Minibinder substitutions against molybdopterin synthase

The target is a bacterial molybdopterin synthase catalytic subunit: MEWVATSRGSYHVDLTHDAIDLGALAAAVTDPSCGAIVLFVGTTREHNEGRRVVHLEYEAYEEMALSEMAKIAQAALERWTIHRIAIAHRLGTVPLGEASVVIAVSAPHRADGFSGARFAIDELKRTVPIWKKEIFEGGEVWIGLQGASPGSS

The starting binder is: MTKEELRKRAREIIDEIFKDRPEEKALKNTFMEFIENAPKESLERLLEFVEIMKKEMPGWSRLDY

In silico complex, binder last:
Amino acid sequence: MEWVATSRGSYHVDLTHDAIDLGALAAAVTDPSCGAIVLFVGTTREHNEGRRVVHLEYEAYEEMALSEMAKIAQAALERWTIHRIAIAHRLGTVPLGEASVVIAVSAPHRADGFSGARFAIDELKRTVPIWKKEIFEGGEVWIGLQGASPGSS
Amino acid sequence: MTKEELRKRAREIIDEIFKDRPEEKALKNTFMEFIENAPKESLERLLEFVEIMKKEMPGWSRLDY
């Protein structure tokens, strides 16, 4: 696990096809100077559009996605008093209930930890070129713009 | 294609993809900033990706955490 040091703290960003090891991320941000670790775990959820979801697929433009995730981490370190921030997003097949994304933030105090984690997930959703599609029993359906599902009128 | 020609073509495709998606302006800006700063080889890879993206975008969805 590689960390980038800045004058404000350090960050780790990752796109992986492997299951995200939440415990390893929590351990990696742990420090005696920090009274808080905040974790956000985005999980795969079941949809109820009359079809059973069997898993999700995630795709990214990886070069750009990694660059943007690094900018988000750097911005969090600049805005709040954060010791470490890690942002990991899983690509490819993600089974129901498994983590698609984990953000881990350590800080001396909880307010900065929560602020950093909230900022990171909000910006990841807004600016990072990662997309998902739901794979249903009997075929795949892209969950896109309003009314854009294949095979619907 | 020169670096500038690649950049111009990439901007055109991105403008077209996001024309009717004002709520995704931040993501559009991510692409535009990359286009303006990327080396030629990265622009070549980007063009290949955005041509596919343009074709398949109606079926993709954004993150909804």

The structures here, and every verdict on binding drawn from them, are computed rather than measured.

1. We begin with M53V+W60L, which comes out behind the starting design, our parent, in the prediction. Binder M53, in helix 3, and W60, in the tail beyond it, both lie against target W131. The shorter valine loses that contact, while leucine keeps W131 and trades target W142 for K133. Poorer coverage of W131 may be the cost, though neither substitution can be blamed alone.

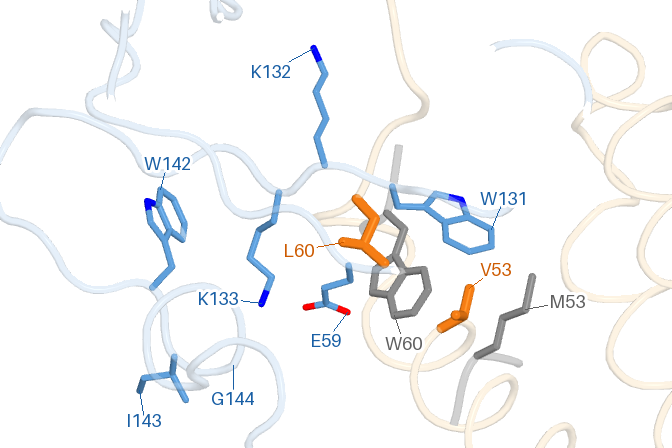
M53V+W60L near target W131, K133 and W142, with old side chains gray, new ones orange and target residues blue. Throughout, dashed lines are the polar contacts of just the one model drawn; the description keeps to bonds found in a majority of the models.

2. G59N, at the end of binder helix 3, comes out ahead and becomes the parent. Glycine has no steady contact, whereas asparagine grazes target K132 and K133. Farther along, binder Y65 gains a hydrogen bond to target S100, and binder D64 approaches the similarly charged target E134. These mixed changes offer no clear explanation.

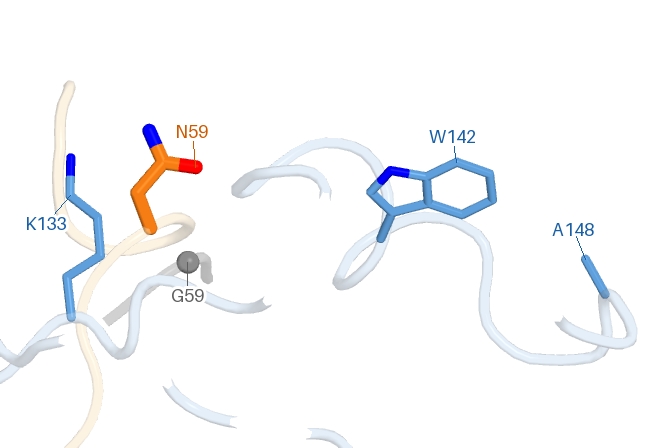
G59N beside target K133, W142 and A148.

3. With A26G, in binder helix 2, the prediction is about level, so the parent stays. Alanine rests against target R126, while glycine only brushes R126 and T127. The methyl group seems to contribute little.

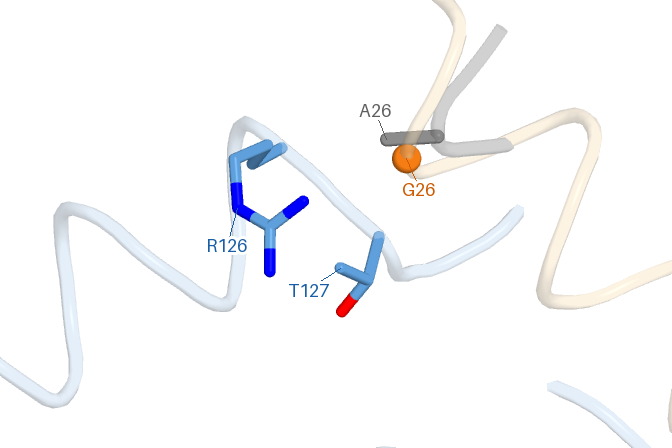
A26G with target R126 and T127.

4. F31Y, also in helix 2, falls behind. Phenylalanine sits among target M64, P129 and W131. Tyrosine keeps M64 and P129 but meets W131 through a hydrogen bond. Binder F49 also loses its packing against W131, and the backbone of binder L46 loses its hydrogen bond to target Y61. A hydroxyl in this nonpolar cluster probably unsettles its neighbors.

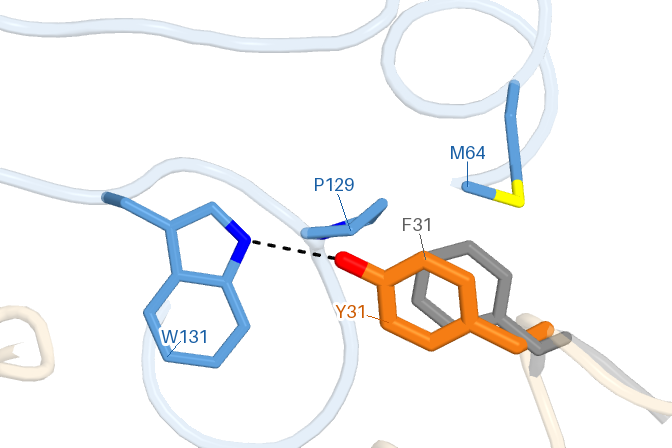
F31Y among target M64, P129 and W131.

5. The Y65W mutant, altered at the binder's C terminus, comes out far behind. Tyrosine fits a pocket lined by target F40, G42, V101, I121 and K125, and hydrogen bonds to target Y58, H89 and S100. Tryptophan still packs there but loses those bonds, along with the backbone bond to K125. The pocket appears to need a ring of the appropriate size tipped with a hydroxyl.

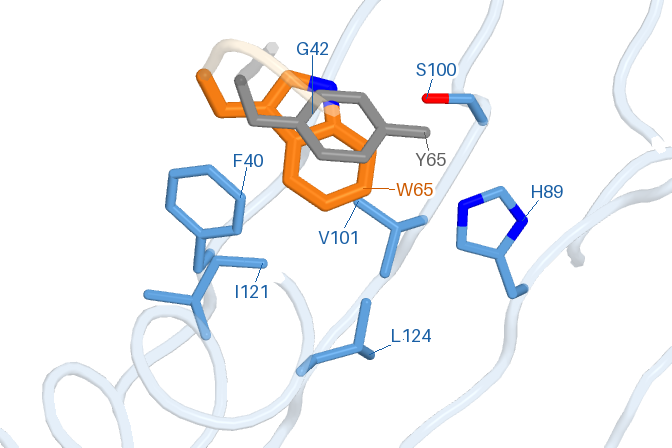
Y65W with target F40, H89, S100, V101 and I121.

6. W60Y+D64E, both in the binder's tail, ends up behind the parent. Tryptophan lies against target E59 and W131, while tyrosine packs more widely and hydrogen bonds to target E59 and the G144 backbone. Aspartate forms salt bridges with target R45 and K132, but the longer glutamate keeps only K132. That loss might outweigh the new contacts, although the pair leaves the cause open.

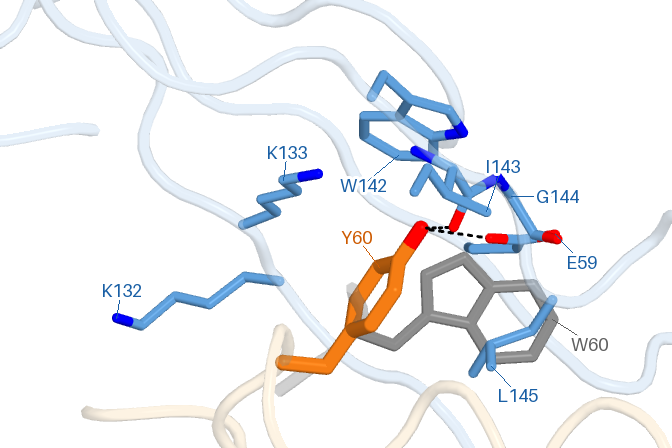
W60Y near target E59, K132, W142 and G144.

7. R7K+A26G makes little difference to the prediction and is not kept. Binder position 7, in helix 1, has no steady target contact with either basic side chain. Glycine 26 again loosens the contact with target R126 at no apparent cost.

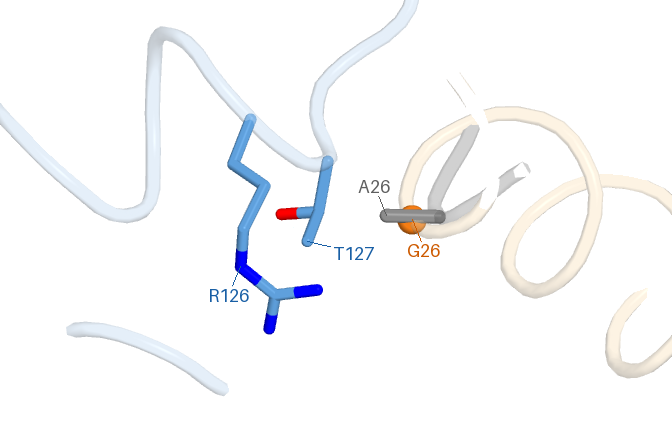
A26G next to target R126 and T127.

8. T30A, in helix 2, moves ahead in the prediction and is carried forward. Threonine presses against target M64 and E68 and hydrogen bonds to the backbone of target T127, all of which alanine merely skims. Yet binder L27 now packs against T127, and binder S42 gains a backbone hydrogen bond to target Y61. A smaller side chain may let the surrounding helices settle better.

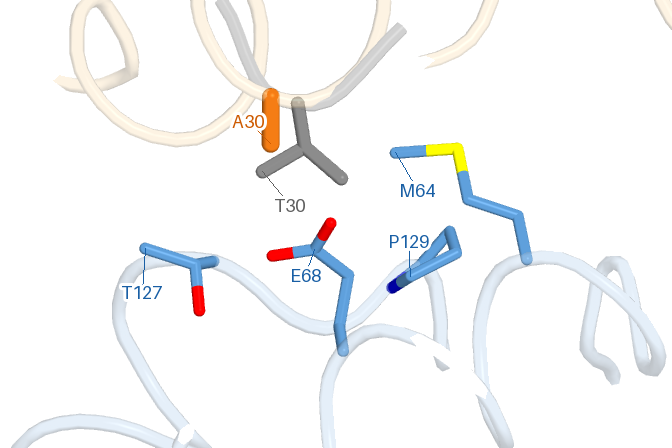
T30A amid target M64, E68, T127 and P129.

9. The prediction puts R45E+D64N behind. In binder helix 3, a salt bridge from position 45 to target E63 gives way to neighboring negative charges. In the tail, neutral asparagine gives up the salt bridges to the target's own R45 and K132. The bond from binder L46 to target Y61 also disappears. Either substitution could be responsible.

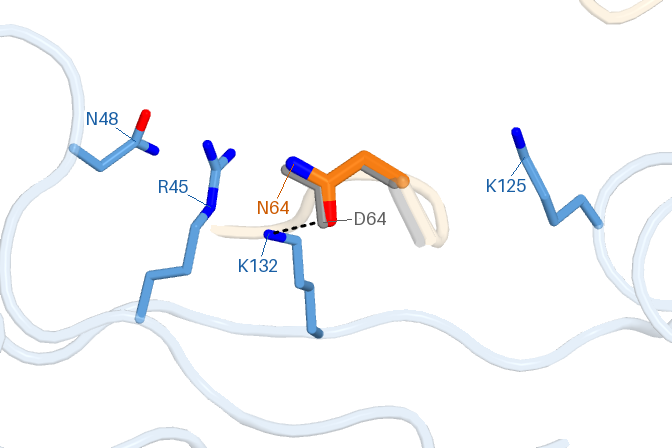
D64N with target R45, N48, K125 and K132.

10. R45Y alone also comes out behind. The binder exchanges its salt bridge to target E63 for a ring against target Y61, and again loses the L46 backbone bond to Y61. The bulky ring may disturb how that target tyrosine meets helix 3.

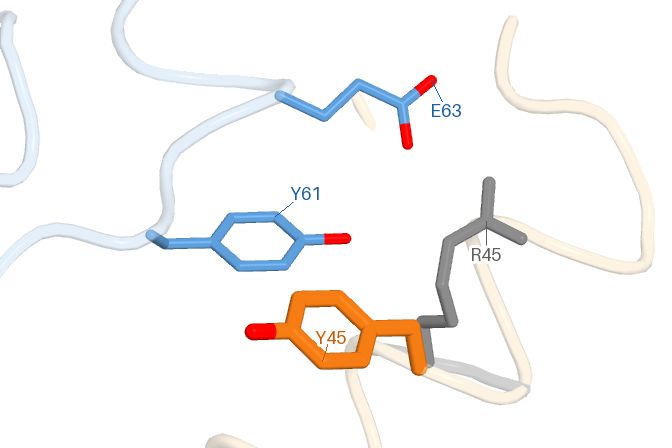
R45Y beside target Y61 and E63.

11. F31Q+Y65L lands far behind. The mutant cannot be placed reliably on the target, so its contacts are unknown. In the parent, F31 sits against target M64, P129 and W131, and Y65 fills the pocket by target H89. Removing both rings plausibly strips away separate anchors, though their shares cannot be told apart.

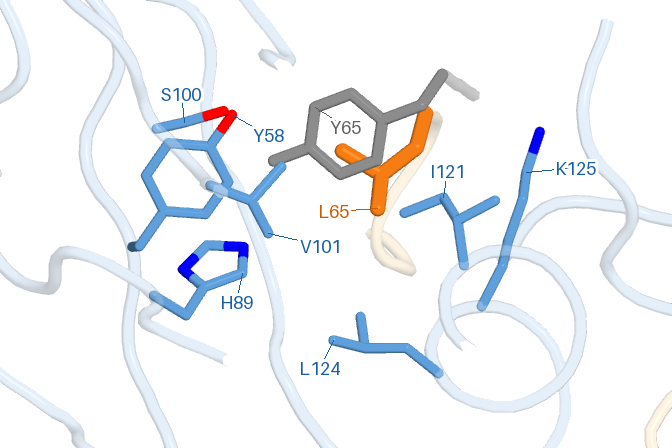
Y65L with target Y58, H89, S100, I121 and K125.

12. E56Y, in binder helix 3, trails the parent in the prediction. Neither glutamate nor tyrosine holds a steady contact with the target, so the contacts do not explain this result.

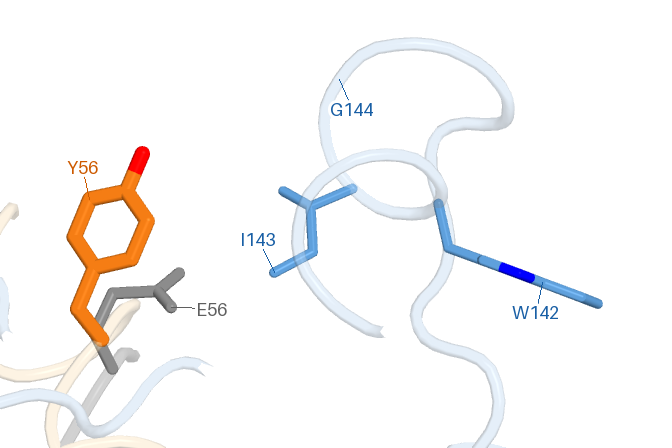
E56Y near target W142, I143 and G144.

13. N59T comes out roughly even, and asparagine stays. In this parent it rests against target V141, whereas threonine only grazes V141, K132 and K133. Close packing at this binder position seems dispensable.

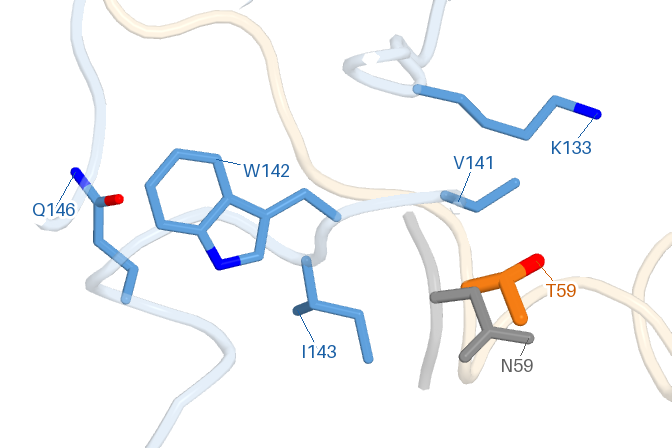
N59T with target K133, V141 and W142.

14. W60L+Y65T drops far behind. Leucine leaves target E59 and W131 for glancing contact with I143 and G144, and threonine has no steady hold on the pocket. Between them, binder L63 loses target I130 and binder D64 loses target R45. Much of the tail appears to let go. The substitutions are not separated here, but every mutant lacking Y65 so far shows a large setback.

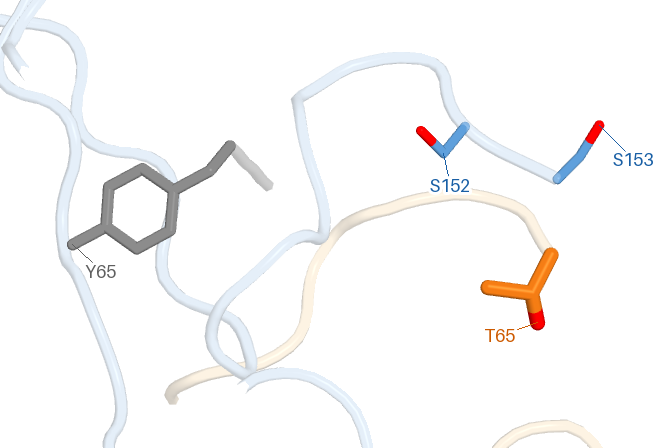
Y65T, with the old binder laid onto the new pose, near target S152 and S153.

15. A26G+R45S comes out ahead, and both substitutions enter the parent. Serine gives up the salt bridge to target E63 and hydrogen bonds to target Y61, while the binder's L46 bond to Y61 survives. Glycine again eases off target R126, and binder A30 settles against target T127. Since A26G alone is neutral in an earlier parent, serine is the likelier contributor, though it is never tested alone. Across the variants at binder position 45, accommodating Y61 seems to matter more than keeping the salt bridge.

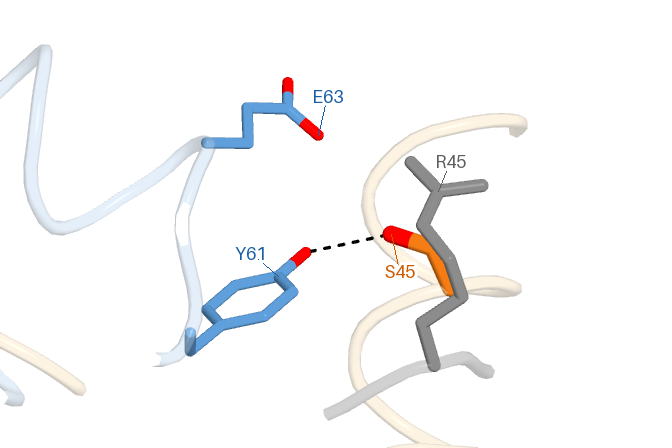
R45S beside target Y61 and E63.

16. For S42T+S61D, the prediction is far behind the parent. In helix 3, threonine keeps the hydrogen bond to target E63, but the backbone bonds from binder positions 42 and 46 to target Y61 vanish. In the tail, aspartate preserves serine's backbone pairing with target K132. Disruption around Y61 is a plausible cause, but the added charge could also contribute.

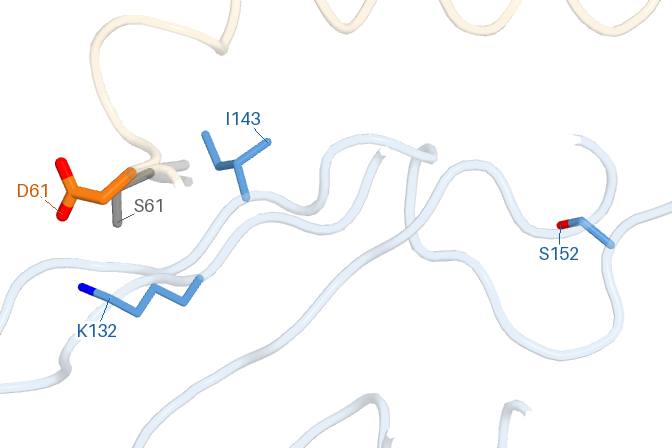
S61D with target K132, I143 and S152.

17. E41K+E48K is about level with the parent and is not retained. Neither of these helix 3 positions touches the target steadily, before or after, which may be why reversing their charges is tolerated. Binder Y65 loses its hydrogen bond to target Y58 without evident penalty.

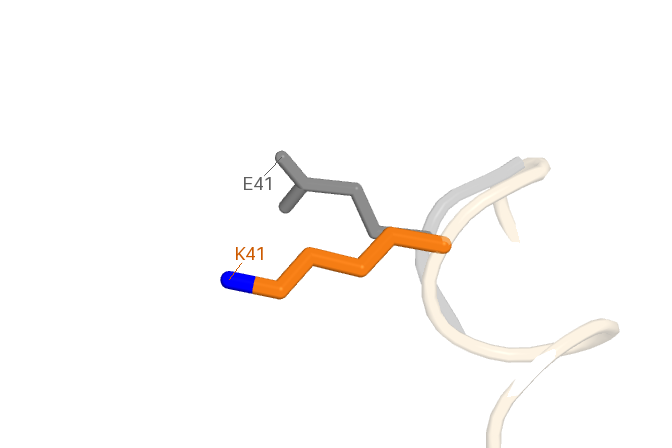
E41K, with no target residue close enough to draw.

18. K3I, in binder helix 1, comes out behind. Neither lysine nor isoleucine makes a steady target contact, and the tail even gains contacts with target K132 and K133. The interface gives no explanation.

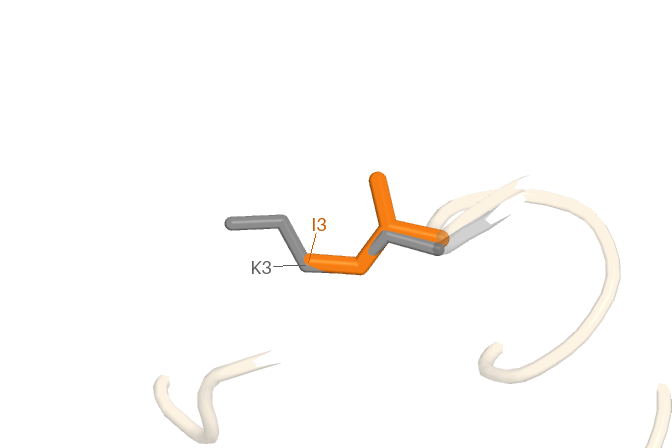
K3I, with no target residue within drawing range.

The best design overall carries A26G+T30A+R45S+G59N and comes out far ahead of the start, with a confidently predicted interface. Its sequence is: MTKEELRKRAREIIDEIFKDRPEEKGLKNAFMEFIENAPKESLESLLEFVEIMKKEMPNWSRLDY

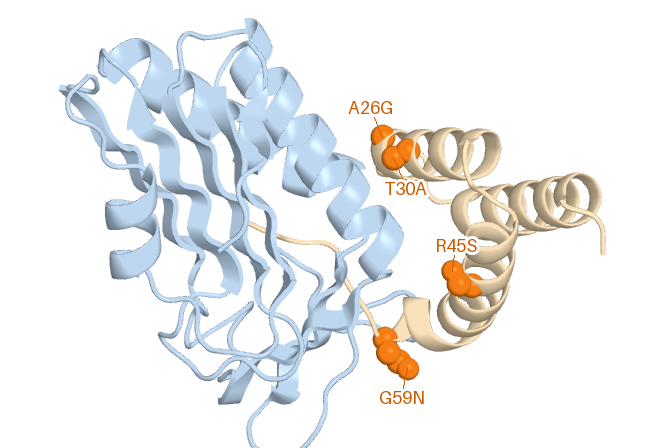
The whole final complex, with the target pale blue, the binder pale orange and side chains that differ from the start as orange spheres.

What, then, does this target want? The predictions favor a tail ending in tyrosine, with the ring of binder Y65 against target F40, V101 and I121 and its hydroxyl within reach of H89. Just before it, the best design keeps aspartate 64 paired with target R45, leucine 63 against target I130, arginine 62 bonded to the target backbone, and serine 61 paired backbone to backbone with target K132.

They also favor nonpolar cover over target M64, P129, W131 and Y61, supplied by binder L27, F31, F34, L46, F49, M53 and W60. Beside that patch, small residues do well: alanine at binder position 30, either alanine or glycine at 26, and apparently serine at 42 and 45, where the helix hydrogen bonds to target Y61. At binder position 59, asparagine is preferred to glycine, and threonine does about as well.

The predictions argue against replacing binder Y65, adding a hydroxyl to F31, or disturbing the backbone bonds to target Y61. Shrinking binder M53 or W60 and altering D64 also look unfavorable, although that evidence comes only from paired substitutions.